Researcher: The target is an N-acetyltransferase family protein from Symbiobacterium, possibly just one domain of it. The binder is a 66-residue minibinder.

Target: MVRVRAYRPAELPLVLARGVASARDQLVGRERPHACGGALERQFHEMYRLVLSVPDSALLVAELAGPPPPGAPDGALAGHVLLLPQGNPFTGAPEVVVMDIWVHPALRGRGIGTRLLAAAEAHARRIGARGLVAQIALHNGASLALFRRSGFVQERVVVGKGW

Starting binder: MLNKNQIEYVAKVIAKIASEWAREEGRKARFSEVLAKAREYFSMFGVYVEEEELERIVRKVYKEVQ

Backbone model:
Amino acid sequence: MVRVRAYRPAELPLVLARGVASARDQLVGRERPHACGGALERQFHEMYRLVLSVPDSALLVAELAGPPPPGAPDGALAGHVLLLPQGNPFTGAPEVVVMDIWVHPALRGRGIGTRLLAAAEAHARRIGARGLVAQIALHNGASLALFRRSGFVQERVVVGKGW
Amino acid sequence: MLNKNQIEYVAKVIAKIASEWAREEGRKARFSEVLAKAREYFSMFGVYVEEEELERIVRKVYKEVQ
């Protein structure tokens, strides 16, 4: 069982390390050449720091309520979600973007992602946003399934061309 | 939606990060580098700042950080 709460600043290094590892696996083909030599870690850390400087942004963590099960991560954190308030690019209506969501692989299938998204929605409602949005890599079947189960619908596609 | 003070604060964080990375490379961050990052991130955050005003804000915070 987990409790979702705001992160503590001392927890940020762990969140970043987990997020960088996961983000590497979620890159699309044209992005991968630009992620070499520590560039992904640098960009990922920069993005987190900047998002957290935005008023009403949030980094929420899923804290284990009891002793961690075997194979659980060091410490009590089972996952996290990073939230950025913004205006809808077409209407200006207030929304929140799920910039990053992560659940420890050993703890998946236990409803933790659902709990994180429920907390994200609660945060979005609290700050007056009218929607919650995310972009998900097409090969990320686990995230696609999580968001669909949580009531999200696919609305737009993002298309890319590299050279 | 960010007000002017919040925009300036976020721009200052951008300038600080750029300065830190440049120092790791043994150099000082360039103004053009900070301005380009500010333009990129404000676009990502959906914050619209007129270009002349953006440059003014970034120049102010760049001087404060350098």

How does the starting design sit?

Modeller: Its first two helices do most of the work. They lie against a target helix running from Q43 to S53, the loop at V54 and P55, and nearby strand residues such as L84. Along binder helix 1, Y9, V13, I14 and I17 cover S53, L50 and the neighbouring E46 and R49. E20 forms a salt bridge with target R49, E25 forms one with target R42, and W21 also rests on R42. L2 and Q6 meet P55. On binder helix 2, K37 pairs with target E46, Y41 hydrogen-bonds to Q43 and E46, and F45 fills a greasy patch made by L50, V51, V54 and L84. None of these binders has been made or tested: every structure and every binding effect here is a computer prediction.

Researcher: The first step is K37F, on binder helix 2. What does it do to the starting design, our first template?

Modeller: It is predicted to weaken binding, so the template stays. K37 lies along target E46 and forms a salt bridge with it. Phenylalanine has no charge to offer that glutamate, which may be the cost. The model finds no dependable placement for the variant, so its new contacts are unknown.

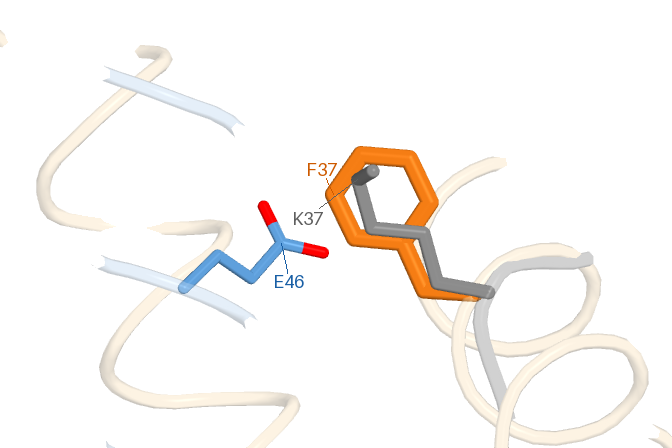
K37F laid onto the starting design's pose, with the old side chain in gray, the new one in orange and target E46 in blue. In every panel, a dashed line is a polar contact in that particular model; a bond that most other predictions lack is treated as absent in the text.

Researcher: The next step joins three edits, W21E/Y41K/F45L. One is on helix 1 and two are on helix 2. How does the set fare?

Modeller: It is predicted to strengthen binding by a wide margin, and all three edits enter the template. K41 gives up the tyrosine's hydrogen bonds to Q43 and E46 but gains a salt bridge with E46, a natural match of opposite charges. L45 still covers L50, V51, V54 and L84, and its backbone now hydrogen-bonds to target Q86. Nearby, the binder's M44 reaches M47 and L50. E21 is the odd one: it leaves R42 and puts a negative charge near the negative E46. The edits arrive together, so none can claim the gain.

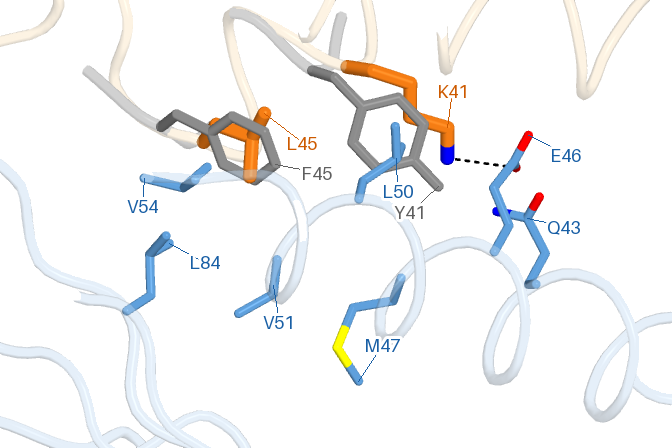
F45L and Y41K beside target residues Q43, E46, M47, L50, V51, V54 and L84.

Researcher: Now L2Y, in the loop before helix 1. Does a larger, aromatic side chain help there?

Modeller: No, it is predicted to weaken binding, and L2 stays. Y2 keeps the leucine's contact with target P55 and adds V54. Meanwhile V13, further along the binder, loses its contact with L50. That loss may outweigh the gain, though the contacts alone don't settle it.

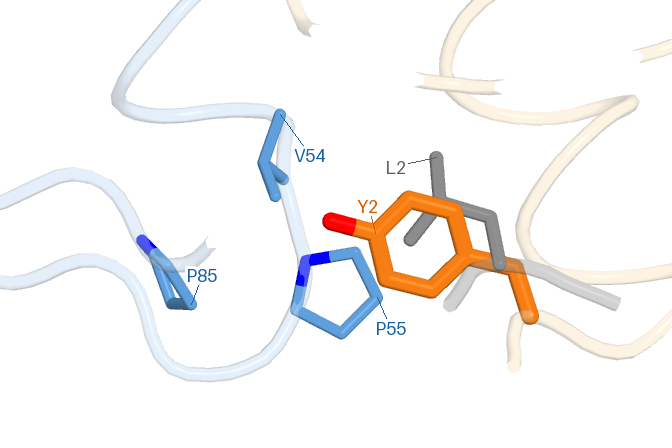
L2Y beside target residues V54, P55 and P85.

Researcher: K16Q removes a positive charge from helix 1. Does the target notice?

Modeller: Hardly: the edit is predicted to leave binding about the same, and the template keeps K16. Both the lysine and the glutamine only graze target R49. A side chain with so little contact probably has little to lose.

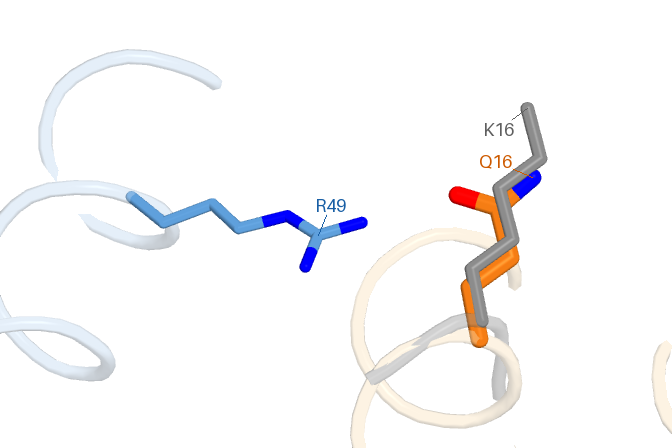
K16Q beside target R49.

Researcher: The next step pairs I17Y on helix 1 with K37N on helix 2. What happens?

Modeller: The pair is predicted to weaken binding severely, and the template is unchanged. I17 nestles among E46, R49 and L50 of the target, while K37 holds its salt bridge with E46. Tyrosine is bulkier than isoleucine, and asparagine carries no charge, so either edit could hurt. The model can't place the variant reliably, and nothing here separates the two.

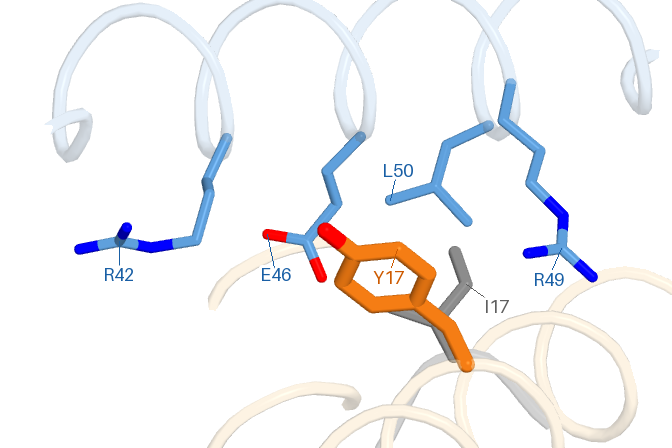
I17Y laid onto the template's pose, beside target residues R42, E46, R49 and L50.

Researcher: K37F comes round again, this time on a template that carries E21, K41 and L45. Is the answer the same?

Modeller: It is not: here K37F is predicted to strengthen binding, and F37 joins the template. The lysine's salt bridge with target E46 goes, and the phenylalanine lies against that same residue instead. K41 still pairs with E46, so the charge on K37 may be easier to spare than it was at the start. Other contacts shift too. V10 gains V54, while V13 loses L50 and M44 loses M47.

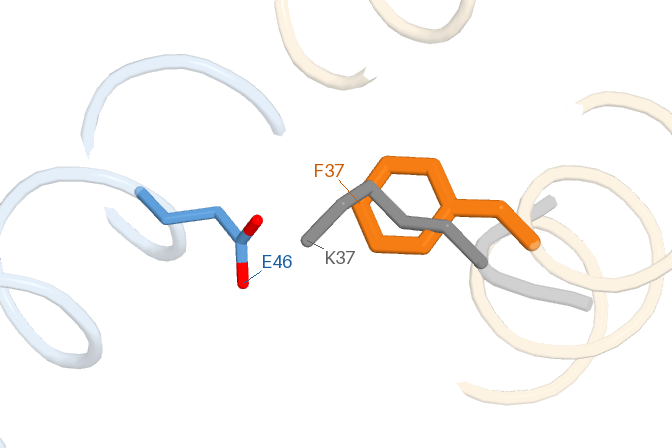
K37F in the newer template, beside target E46.

Researcher: L2Y also returns, now joined by M44F on helix 2. How does this pair do?

Modeller: It is predicted to strengthen binding, and both edits are carried forward. Y2 rests on target P55, as L2 did. The clearer change is at 44, where methionine touches L50 but phenylalanine lies against M47 and M99, with its backbone hydrogen-bonded to Q86. A large aromatic ring suits those two greasy methionines. Still, L2Y alone did worse on an earlier template and M44F is never tried alone, so the credit stays with the pair.

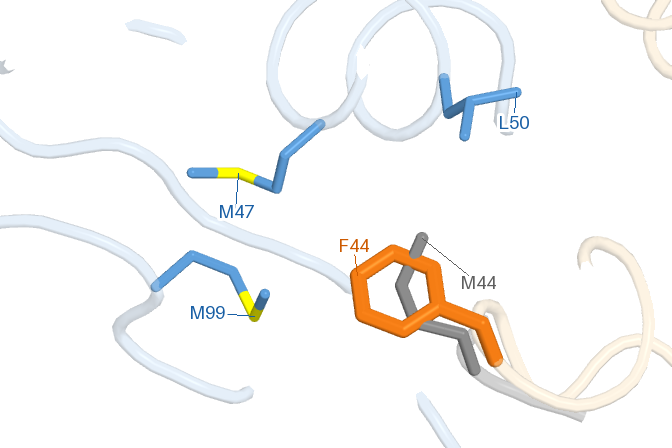
M44F beside target residues M47, L50 and M99.

Researcher: Next is Q6D/K41R, with a new acid on helix 1 and one positive residue swapped for another on helix 2. Does it hold?

Modeller: No, the pair is predicted to weaken binding badly, and the template stays. Q6 sits on target P55, where a charged aspartate may be less welcome. K41 touches L50 and pairs with E46. Arginine keeps the positive charge but is larger, so charge alone may not be enough at 41. The new pose is unreliable, and the two effects can't be separated.

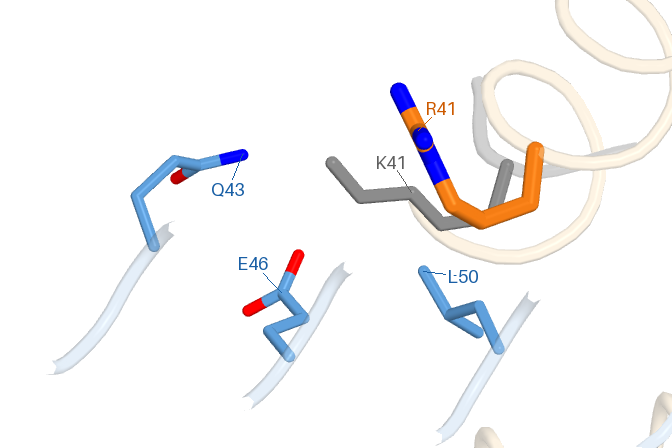
K41R laid onto the template's pose, beside target residues Q43, E46 and L50.

Researcher: K41M tests that position alone, trading the charge for a greasy side chain. What is the result?

Modeller: Binding is again predicted to weaken severely, and K41 stays. Methionine could in principle still touch L50, but it can't form the salt bridge with target E46. Losing that charge pair is the likeliest reason, although the model gives no trustworthy pose to confirm it.

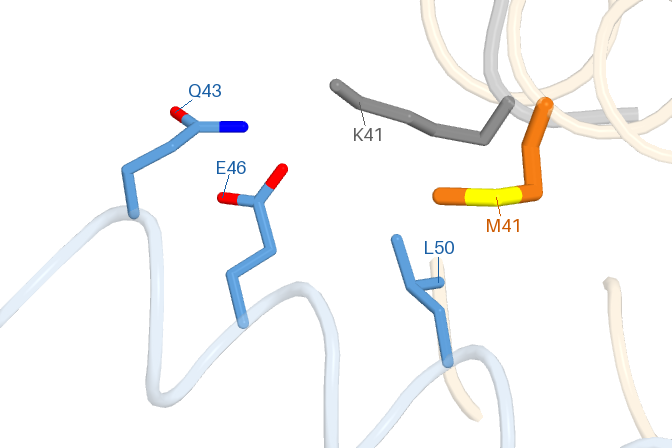
K41M laid onto the template's pose, beside target residues Q43, E46 and L50.

Researcher: V10I adds a little bulk on helix 1. Does it matter?

Modeller: It is predicted to make no real difference, so V10 remains. The valine has only light contact with target S53, V54 and P55. Isoleucine sits more firmly on S53 and V54, yet that closer fit brings no predicted gain.

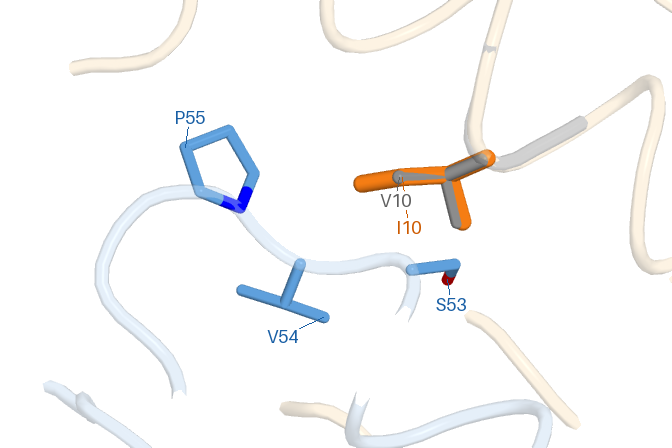
V10I beside target residues S53, V54 and P55.

Researcher: Three edits come next, Y9F/V10M/L45R, the last putting a positive charge on helix 2. How do they do together?

Modeller: Together they are predicted to weaken binding greatly, and none is kept. Y9 rests on target S53 and V10 lies lightly nearby, while L45 covers L50, V51, V54 and L84. A charged arginine is a poor match for that greasy patch, which makes L45R the natural suspect. It remains only a suspect, because the edits come as a set and the variant has no dependable pose.

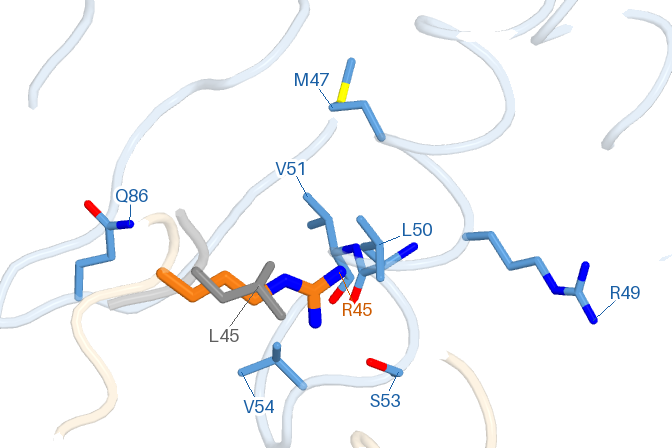
L45R laid onto the template's pose, beside target residues M47, R49, L50, V51, S53, V54 and Q86.

Researcher: E20D/E21D keeps both negative charges on helix 1 but shortens the side chains. Is that tolerated?

Modeller: It isn't: the pair is predicted to weaken binding by a large margin, and both glutamates stay. Oddly, the charge contacts survive. D20 still pairs with target R49, and D21 still sits near the like-charged E46. Elsewhere, I17 loses L50, F44 trades M47 for L50, and L45 loses V51. The shorter acids may let the helices settle differently, but these contacts don't fully explain so large a drop.

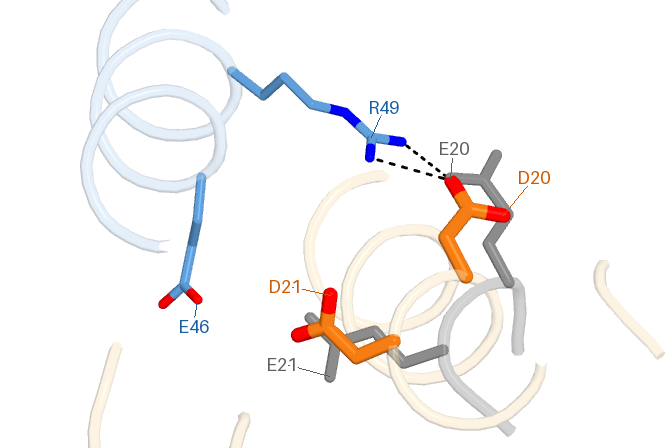
E20D and E21D beside target residues E46 and R49.

Researcher: F37H replaces the phenylalanine on helix 2 with a more polar ring. Does it serve as well?

Modeller: Far from it: the edit is predicted to weaken binding sharply, and F37 stays. The phenylalanine touches target E46 only lightly, and the histidine holds no steady contact with the target at all. K41 also loses its salt bridge with E46, which may account for much of the damage.

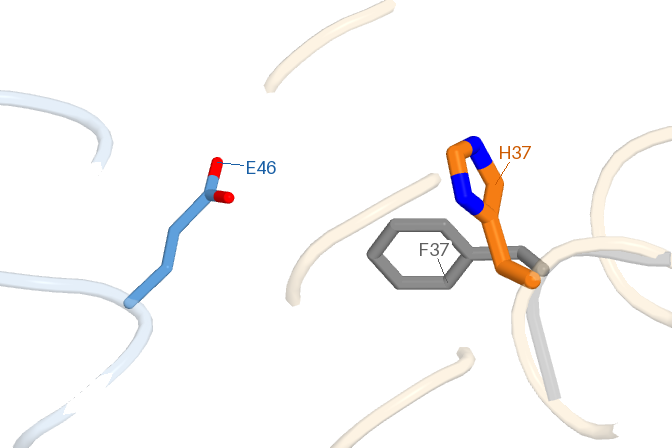
F37H beside target E46.

Researcher: Another triple follows, V10I/F37L/L45F, all swaps among greasy side chains. Does the interface accept them?

Modeller: It does not; the set is predicted to weaken binding heavily, and the template is untouched. V10I alone made no difference, so suspicion falls on F37L, L45F or the combination. L45 already covers L50, V51, V54 and L84, and a bulkier phenylalanine may not fit there now. With no reliable pose, that stays a guess.

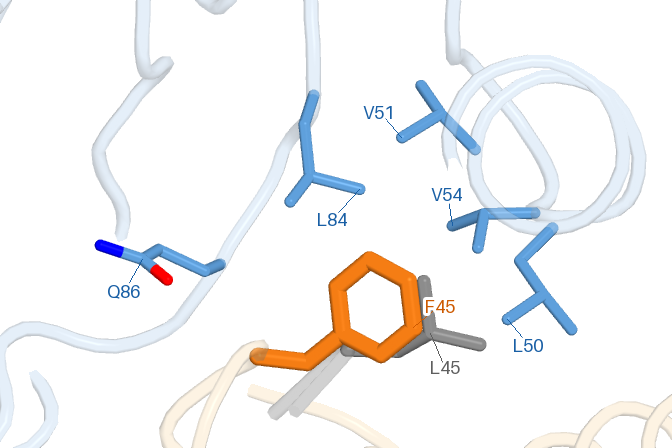
L45F beside target residues L50, V51, V54, L84 and Q86.

Researcher: V10D puts a negative charge where valine sits. What does that do?

Modeller: It is predicted to weaken binding severely, so V10 stays. The valine's touch on S53, V54 and P55 is light, but two of those target residues are greasy, and a charged aspartate probably suits them badly. The variant's pose is too uncertain to show where D10 goes.

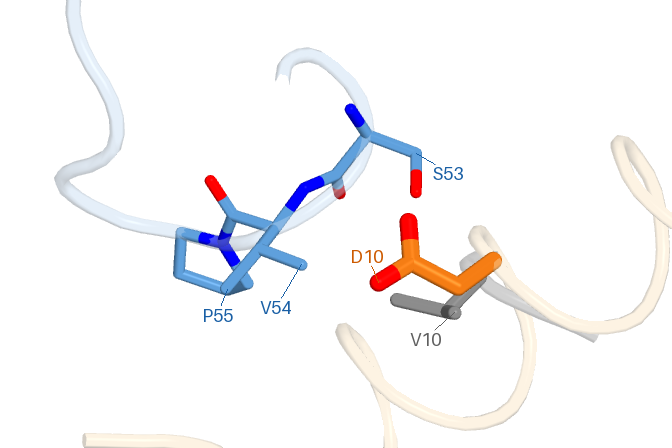
V10D laid onto the template's pose, beside target residues S53, V54 and P55.

Researcher: And E21Q, which removes the negative charge facing target E46?

Modeller: Binding is predicted to stay about the same, and the template keeps E21. The glutamine swaps a like-charge approach for a hydrogen bond to E46, and V10 gains contact with S53. That looks better on paper, but the contacts don't say why it earns nothing.

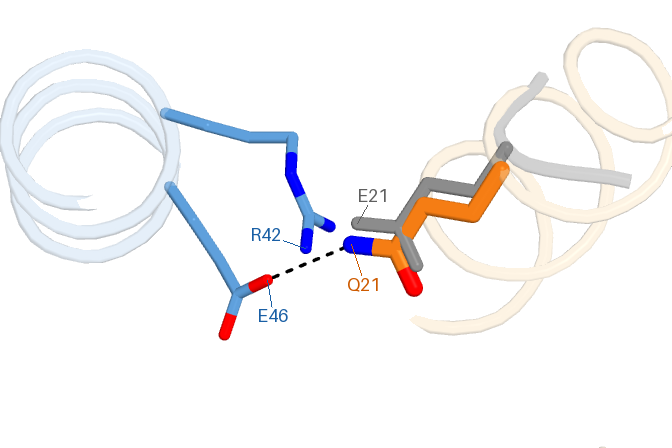
E21Q beside target residues R42 and E46.

Researcher: So which design comes out best overall?

Modeller: The template set by L2Y/M44F, which no later edit improves on. It is predicted to bind far more strongly than the starting design.

Best design: MYNKNQIEYVAKVIAKIASEEAREEGRKARFSEVLAFAREKFSFLGVYVEEEELERIVRKVYKEVQ

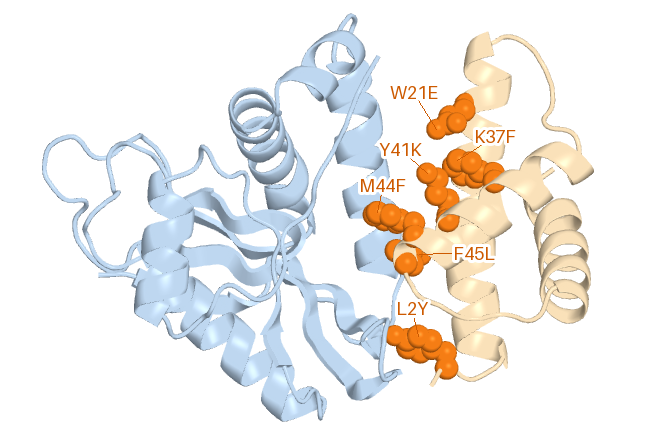
The whole complex, with the target pale blue, the binder pale orange and the side chains that differ from the start shown as orange spheres.

Researcher: What does this target want from a binder?

Modeller: The predictions favor a greasy face with a few well-placed charges. At 45, leucine suits the patch of L50, V51, V54 and L84; arginine and phenylalanine both fail there, though always alongside other edits. At 44, phenylalanine against M47 and M99 looks good, but it arrives with Y2, which did worse without it.

Position 41 wants lysine, for E46 and L50. Methionine fails alone, and arginine fails in company. Position 37 depends on its surroundings: phenylalanine hurts the starting design and helps once E21, K41 and L45 are in place, after which histidine is a poor substitute.

On helix 1, keep I17 against E46, R49 and L50, and E20 paired with R49, although their replacements were tried only in pairs. Position 10 accepts valine or isoleucine but not aspartate. Positions 16 and 21 tolerate glutamine, so they offer little to gain. Above all, avoid placing charge against the greasy surface, and retest an edit when its neighbours change.